The binder covered a broad surface of the bacterial flagellar assembly factor FliW: an exposed strand edge, a hydrophobic patch bordered by an acidic loop, and a second, largely nonpolar patch. A minibinder of 67 residues, it paired its strand with that edge and laid one helix on each patch. All structures and binding effects described here were predicted by computer, and none was measured.

Target sequence: MKISSKALGEIEVAEQQCFEMPAGMIGFPRLRRYALVPFPDSDVPFFWWQSLEDASLCFVLIDPGLVFSDYQVSVSAEELAEIELSEPASATVLAVVTIPENPRDMTVNLMGPLVINRAAGKAAQLVLTDSRFTTKHRILPAEASDHACAHSQSE

Starting binder sequence: MKLIKIKVPKYKIKKGKTVEDVVEYAFNEVYEKAGDVDIASLAKEIKGLQGQYEKSLEEEIEKKKKQ

Backbone model:
């Protein structure tokens, strides 16, 4: 299938790369069809999540296992049923990335992961309430320059 | 209500690469799609959509706390 993307241009995607989100992405409830497109380097866990209904809407996703040890998604039976996920361990879990002007400040939304059922071609974005997770989890630790308080304290 | 936990395995970066290398690659890939002269414009558009997303995310979190 050929799709149009402002970020990716015209690209061809397989049917297995296309997903239905019954409730859409948060903030975009009426846009329900998306394509999952891996970045060209298969050794990095980054993906495009391109709307099939709005060429200008595209998210960047990451495997949260890169940035958080023992990451877990708590999901209700109702949420599993919405995406027809009968075998929870088979889910693909990805999280939205925020890409700022300084790439060292890149963050991951660990509170709002996507749970993707590749077999059914369905996905949902969840909202987790675990206090360990934040919406702006840094991929890279703060640099020494971010220790301005500590530097001024020592001097 | 009963919750089921989906565990996400730790992602292992290929030998010889760092998390910094992965972040830099991802940033450059997004920049390449924006073109050499337009990185700021695409970044603004992505940030605008991210801002809308972040506001909506905060609202959904508040709704869930009220349940």
């Amino acid at each position: 299938m050929k799709i149009s993307s402002k970020a990716l241009g015209e690209i061809e995607v397989a049917e297995q790369q296309c997903f239905e989100m019954p409730a859409g992405m948060i903030g975009f409830p009426r846009l329900r069809r998306y394509a999952l497109v891996p970045f060209p380097d298969s050794d990095v866990p980054f993906f495009w999540w391109q709307s099939l209904e709005d060429a200008s809407l595209c998210f960047v996703l990451i495997d949260p296992g890169l940035v958080f040890s023992d990451y877990q998604v708590s999901v209700s039976a109702e949420e599993l049923a919405e995406i027809e996920l009968s075998e929870p361990a088979s889910a693909t879990v990805l999280a939205v990335v925020t890409i700022p002007e300084n790439p060292r400040d890149m963050t991951v939304n660990l509170m709002g992961p996507l749970v993707i059922n590749r077999a059914a071609g369905k996905a949902a974005q969840l909202v987790l309430t675990d206090s360990r997770f934040t919406t702006k989890h840094r991929i890279l630790p703060a640099e020494a320059s971010d220790h301005a308080c500590a530097h001024s304290q020592s001097e | 209500m009963k919750l089921i936990k989906i565990k996400v395995p730790k992602y292992k970066i290929k030998k010889g690469k760092t998390v910094e290398d992965v972040v830099e690659y991802a940033f450059n890939e997004v920049y390449e799609k924006a073109g050499d002269v337009d990185i700021a414009s695409l970044a603004k558009e992505i940030k605008g959509l991210q801002g809308q997303y972040e506001k909506s995310l905060e609202e959904e979190i508040e709704k869930k706390k009220k349940q």

Each trial introduced one or more mutations into the incumbent, the best design so far, and was judged against it. Mutations always refer to binder residues.

## Trial 1: L3E, Y25L and K33E

Combining L3E in the strand with Y25L and K33E in the first helix lowered predicted affinity. The binder's Y25 had rested against target F39, D41 and V44 and hydrogen-bonded to the D41 backbone, whereas leucine reached only V44. Glutamate at position 3 loosened the contact with target S74 and S76, while at 33 it kept lysine's partners, target L8 and W48. The lost tyrosine contacts were a plausible cause, though not an isolated one.

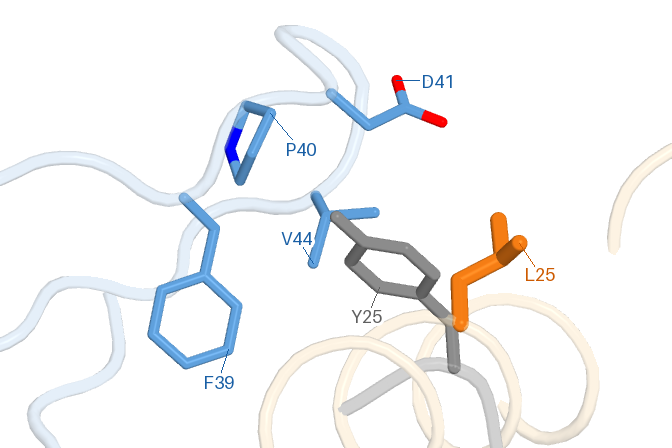
Y25L beside target F39, P40, D41 and V44, with the old side chain in gray, the new one in orange and target residues in blue. Only one of the repeated predictions is pictured each time, with dashes for its possible hydrogen bonds; the text counts only contacts that most of the models share.

## Trial 2: Y25N and K47V

Y25N, paired with K47V in the loop between the helices, gave a predicted loss. Asparagine, small and polar, found no lasting partner where the tyrosine ring had been. Valine could not keep the salt bridge from binder K47 to target E101, and the bridge from binder K17 to target D41 also disappeared.

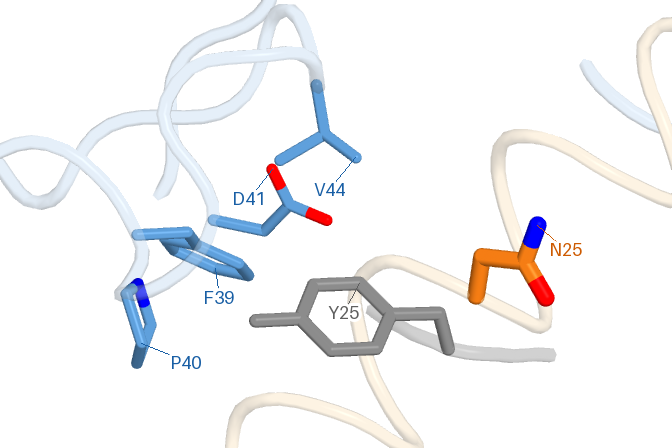
Y25N shown with target F39, P40, D41 and V44.

## Trial 3: Y25D

With Y25D alone, predicted affinity fell. Aspartate only grazed target V44, giving up the ring's packing and the hydroxyl's hydrogen bond. Its negative charge may also have been unwelcome near target D41, but the uncharged leucine and asparagine had appeared in losing designs too. The simplest shared explanation was that this site favored tyrosine's size and reach.

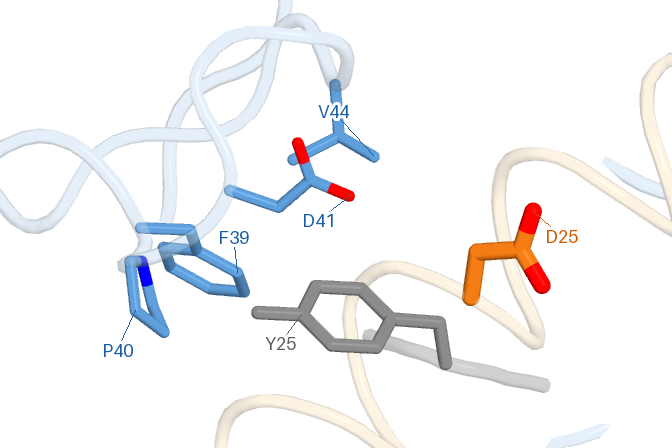
Y25D shown with target F39, P40, D41 and V44.

## Trial 4: F27L and E54Q

F27L in the first helix and E54Q in the second left predicted affinity about the same. Leucine preserved phenylalanine's contacts with target I99 and P103 and added M106, suggesting that another hydrophobic side chain could serve here. Glutamine surrendered the salt bridge to target K136, at no evident net cost to the pair.

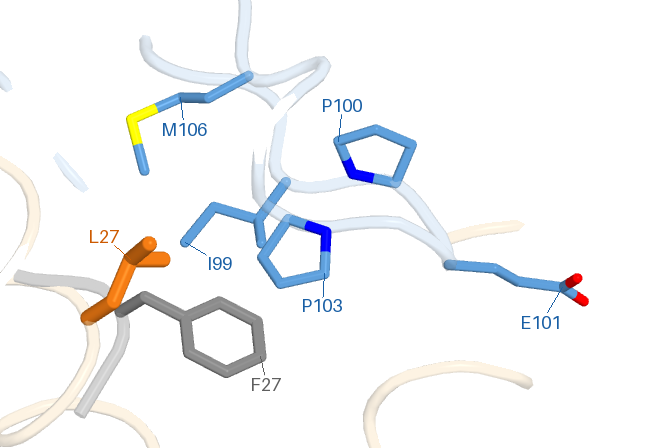
F27L among target I99, P100, E101, P103 and M106.

## Trial 5: K47R

The loop mutation K47R made no appreciable difference to predicted affinity. Although arginine kept the positive charge, it lost the salt bridge to target E101 and merely brushed that loop. Exposed salt bridges often contribute little because water competes for both partners, which may have been the case here.

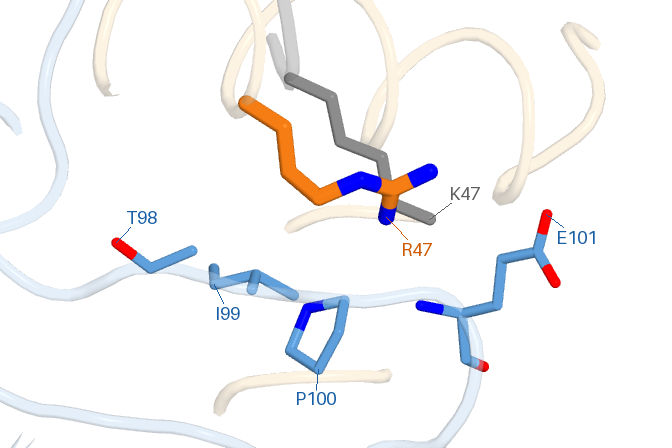
K47R near target T98, I99, P100 and E101.

## Trial 6: K5V

Predicted affinity held steady with K5V in the strand. Lysine had only skimmed target Q72, V73 and S74, while valine settled against Q72. Valine generally suits strands, but this modest contact brought no clear benefit, and the starting design remained the incumbent.

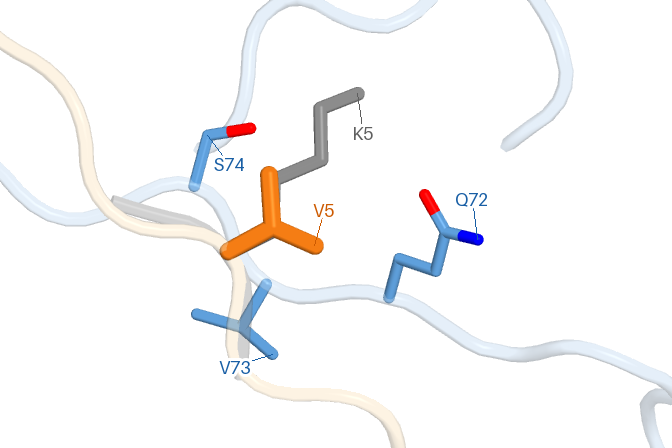
K5V alongside target Q72, V73 and S74.

## Trial 7: V8M, V30D and K33A

V8M just after the strand, with V30D and K33A in the first helix, produced a large predicted loss. The variant could not be placed reliably on the target, so only the old contacts offered clues. Binder V8 had fitted against target P64, Y71 and V93, and binder K33 against target L8 and W48. Binder V30 had sat among target F39, W48 and I99. Putting a charge in that hydrophobic cluster was probably costly, although any of the mutations could have contributed.

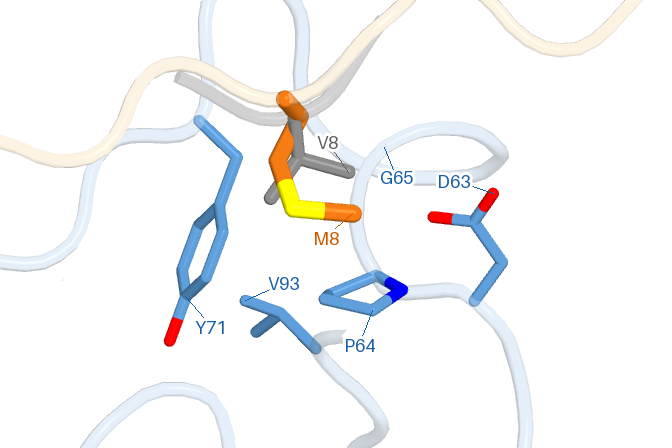
V8M shown with target D63, P64, G65, Y71 and V93.

## Trial 8: Q50L and Y53V

Together, Q50L and Y53V in the second helix left predicted affinity essentially unchanged. Position 50 lost its contact with target T98. Binder Y53 had lain against target I26, F59, V96 and Q125, with hydrogen bonds to N109 and Q125, whereas valine scarcely reached I26. Binder L57 picked up target V127, but the contacts did not explain why so much could be shed without penalty.

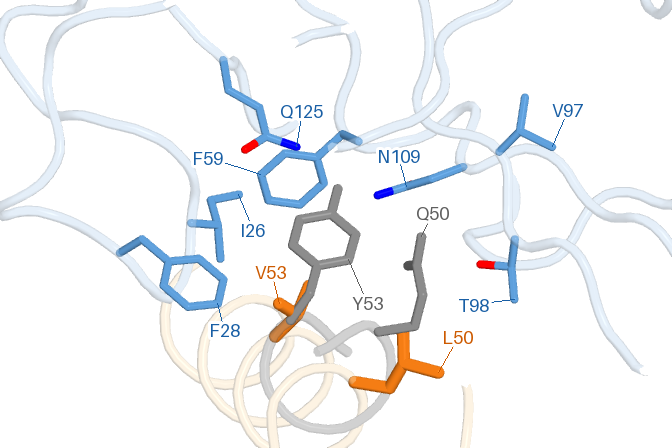
Y53V and Q50L with target I26, F28, F59, V97, T98, N109 and Q125.

## Trial 9: K17R and A43P

K17R before the first helix and A43P in the loop between the helices raised predicted affinity sharply. Arginine maintained the salt bridge to target D41. Proline nestled against target T98 and P100, where alanine had made no stable contact, and binder Y31 gained packing and a hydrogen bond to the backbone of target I99. Proline restricts backbone motion and may have steadied the loop, but neither mutation was tested alone. Both entered the new incumbent.

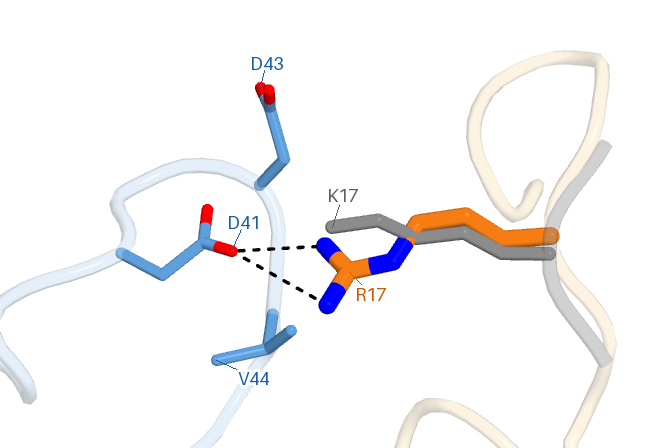
K17R beside target D41, D43 and V44.

## Trial 10: K5L and Y53I

A predicted loss followed K5L in the strand and Y53I in the second helix. Leucine gained contact with target S74. Isoleucine touched target F28 and F59 but lacked the hydroxyl needed for hydrogen bonds to N109 and Q125. Blaming those bonds alone would not fit trial 8, where they vanished without a net loss, so the accompanying mutation or the changed incumbent may have mattered.

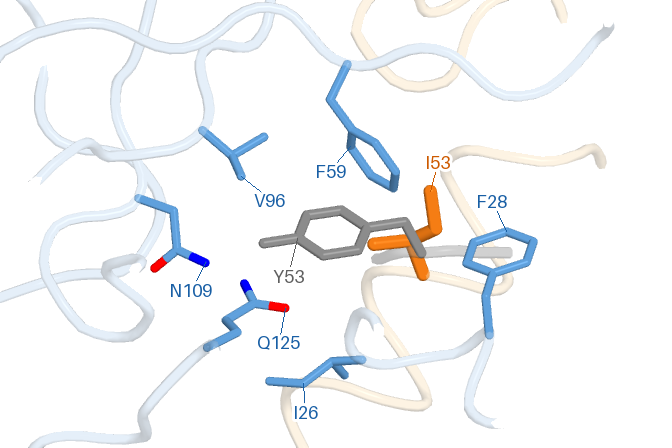
Y53I among target I26, F28, F59, V96, N109 and Q125.

## Trial 11: I4M, E29P and K64R

When I4M in the strand joined E29P and K64R in the helices, predicted affinity fell steeply. Methionine retained isoleucine's contacts with target V75, L80 and P88, and arginine added a salt bridge to target E79. Proline, however, lost glutamate's packing against target F39 and P40. Because proline cannot donate a backbone hydrogen bond, distortion of the first helix was the likeliest explanation, though unproven.

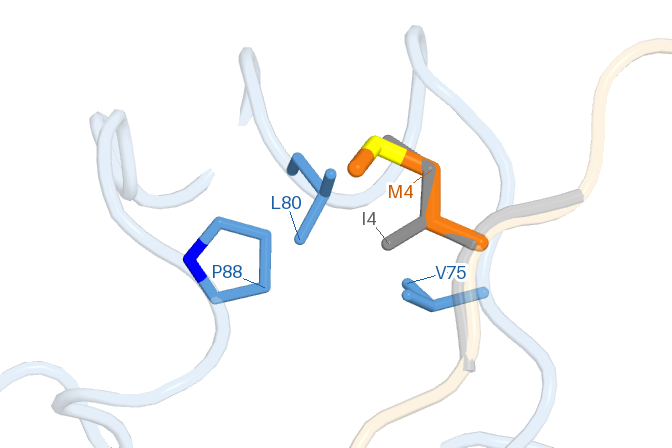
I4M beside target V75, L80 and P88.

## Trial 12: L57M

On its own, L57M in the second helix delivered a predicted gain. Leucine had touched target I26 and T135; methionine kept I26 and exchanged T135 for M111, G112 and V127. Its longer, unbranched side chain apparently fitted this nonpolar patch better, even though binder Y31 lost its hold on target I99. The incumbent now carried K17R, A43P and L57M.

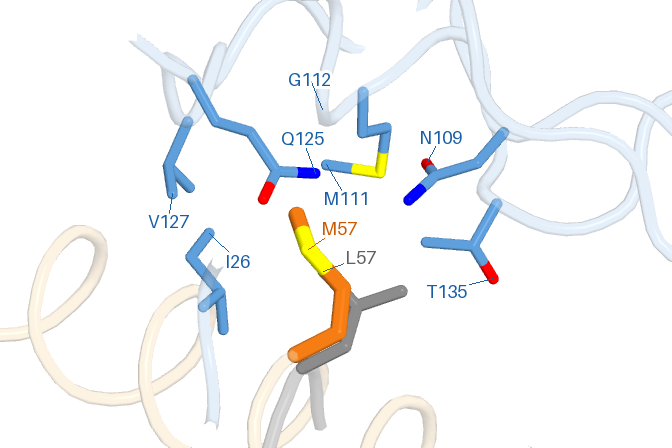
L57M among target I26, N109, M111, G112, Q125, V127 and T135.

## Trial 13: K15N and F27H

K15N in the loop after the strand and F27H in the first helix caused a large predicted loss. No trustworthy model of the bound variant emerged. In the incumbent, K15 had lacked a consistent partner, while F27 had leaned on target I99, E101 and P103. Since leucine had been tolerated at 27 in trial 4, histidine's greater polarity was a reasonable suspect.

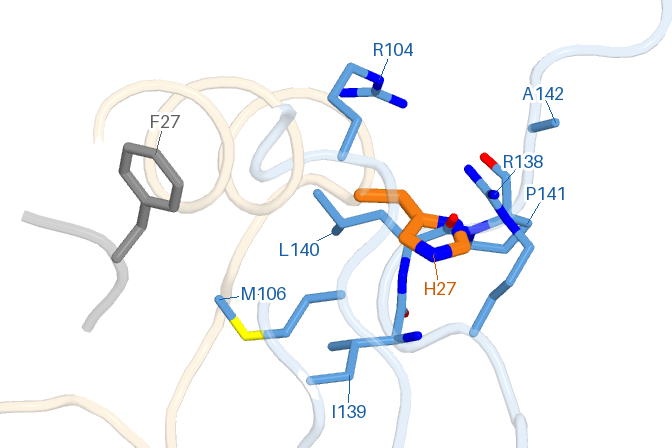
F27H, laid onto the earlier design's pose, with target R104, M106, R138, I139, L140, P141 and A142.

## Trial 14: Y11R, V23A and A40M

The loop mutations Y11R and A40M, combined with V23A in the first helix, sent predicted affinity far down. Arginine kept much of tyrosine's packing and formed a salt bridge with target D63, but lost the hydrogen bond to the target's D43 backbone. Alanine retained target M106 while losing P103, I139 and L140, and methionine added target L57. The new contacts apparently could not offset thinner hydrophobic packing, removal of the ring, or both.

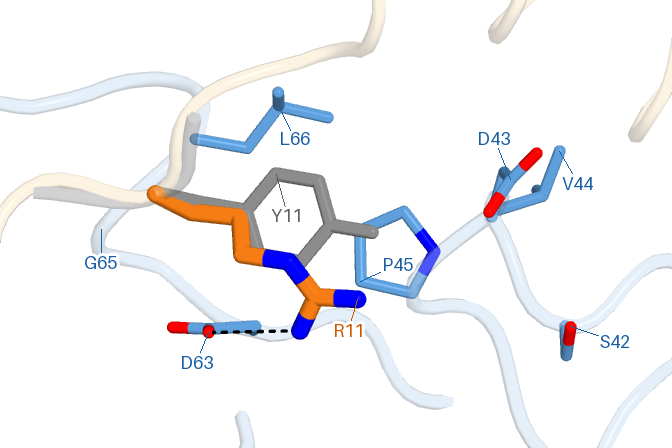
Y11R with target S42, D43, V44, P45, D63, G65 and L66.

## Trial 15: Y25T and A34F

Y25T and A34F, both in the first helix, brought a heavy predicted loss. Threonine still touched target D41 and V44 but missed F39 and the hydrogen bond to the D41 backbone, echoing earlier replacements of Y25. Phenylalanine at 34 kept target A7 and added W48, yet its bulk may have disturbed the neighboring loop, where binder V37 parted from target K6.

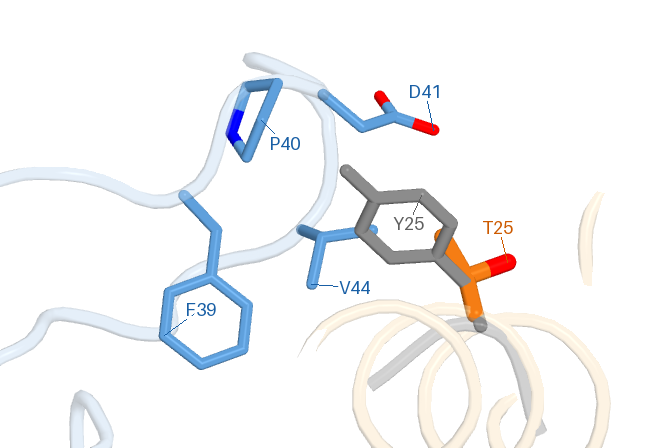
Y25T shown with target F39, P40, D41 and V44.

## Trial 16: I4F, K15N and I46E

With I4F in the strand and K15N and I46E in the loops, predicted affinity rose. Phenylalanine preserved the backbone pairing with target V75 and the contact with L80, trading P88 for A77, while nearby binder I6 gained target V115. Asparagine hydrogen-bonded to target D43, and position 46 had no regular partner before or after. All three were carried forward, with the credit unresolved. K15N's presence here also strengthened the suspicion of F27H in trial 13.

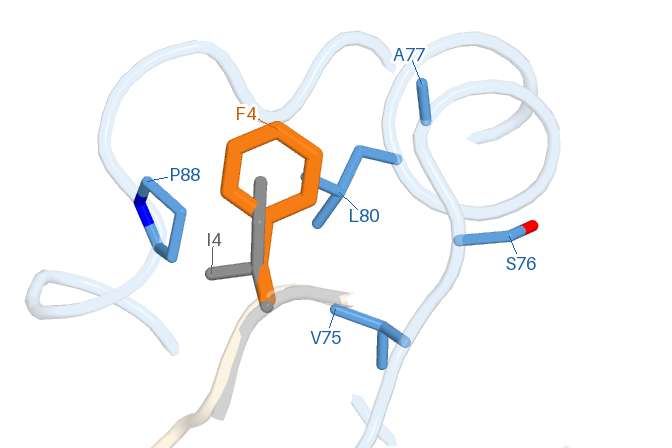
I4F beside target V75, S76, A77, L80 and P88.

## The final design

The incumbent after trial 16 was the best design overall. It carried I4F, K15N, K17R, A43P, I46E and L57M, and showed a large predicted gain over the start.

Final binder sequence: MKLFKIKVPKYKIKNGRTVEDVVEYAFNEVYEKAGDVDIASLPKEEKGLQGQYEKSMEEEIEKKKKQ

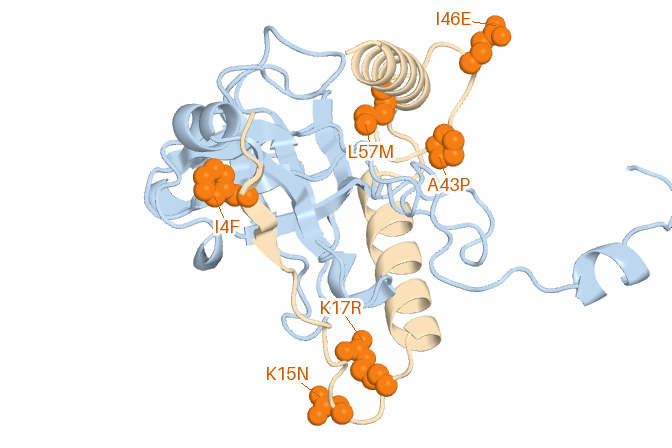
The whole final complex, with the target in pale blue, the binder in pale orange and side chains that differ from the start as orange spheres.

## What FliW wanted from a binder

The predictions favored a binder whose backbone paired with target Y71, V73 and V75, supported by hydrophobic side chains at binder positions 4, 6 and 8. Around the target's acidic loop, the favored design offered Y11, a hydrogen-bonding asparagine at 15 and a positive charge at 17.

In the binder's first helix, the predictions favored tyrosine at 25 and nonpolar residues at 23, 27 and 30. Further along, they favored proline at 43 against target T98 and P100, and flexible methionine at 57 against target I26, M111 and V127. Of these preferences, only Y25 and M57 were isolated by single mutations. Evidence for binder Y53 was mixed, and the salt bridges from binder positions 47 and 54 appeared dispensable.

The changes to avoid, as far as the predictions showed, were smaller side chains at 25 and, less certainly, trimming position 23, placing polar or charged residues at 27 or 30, and putting proline inside the first helix.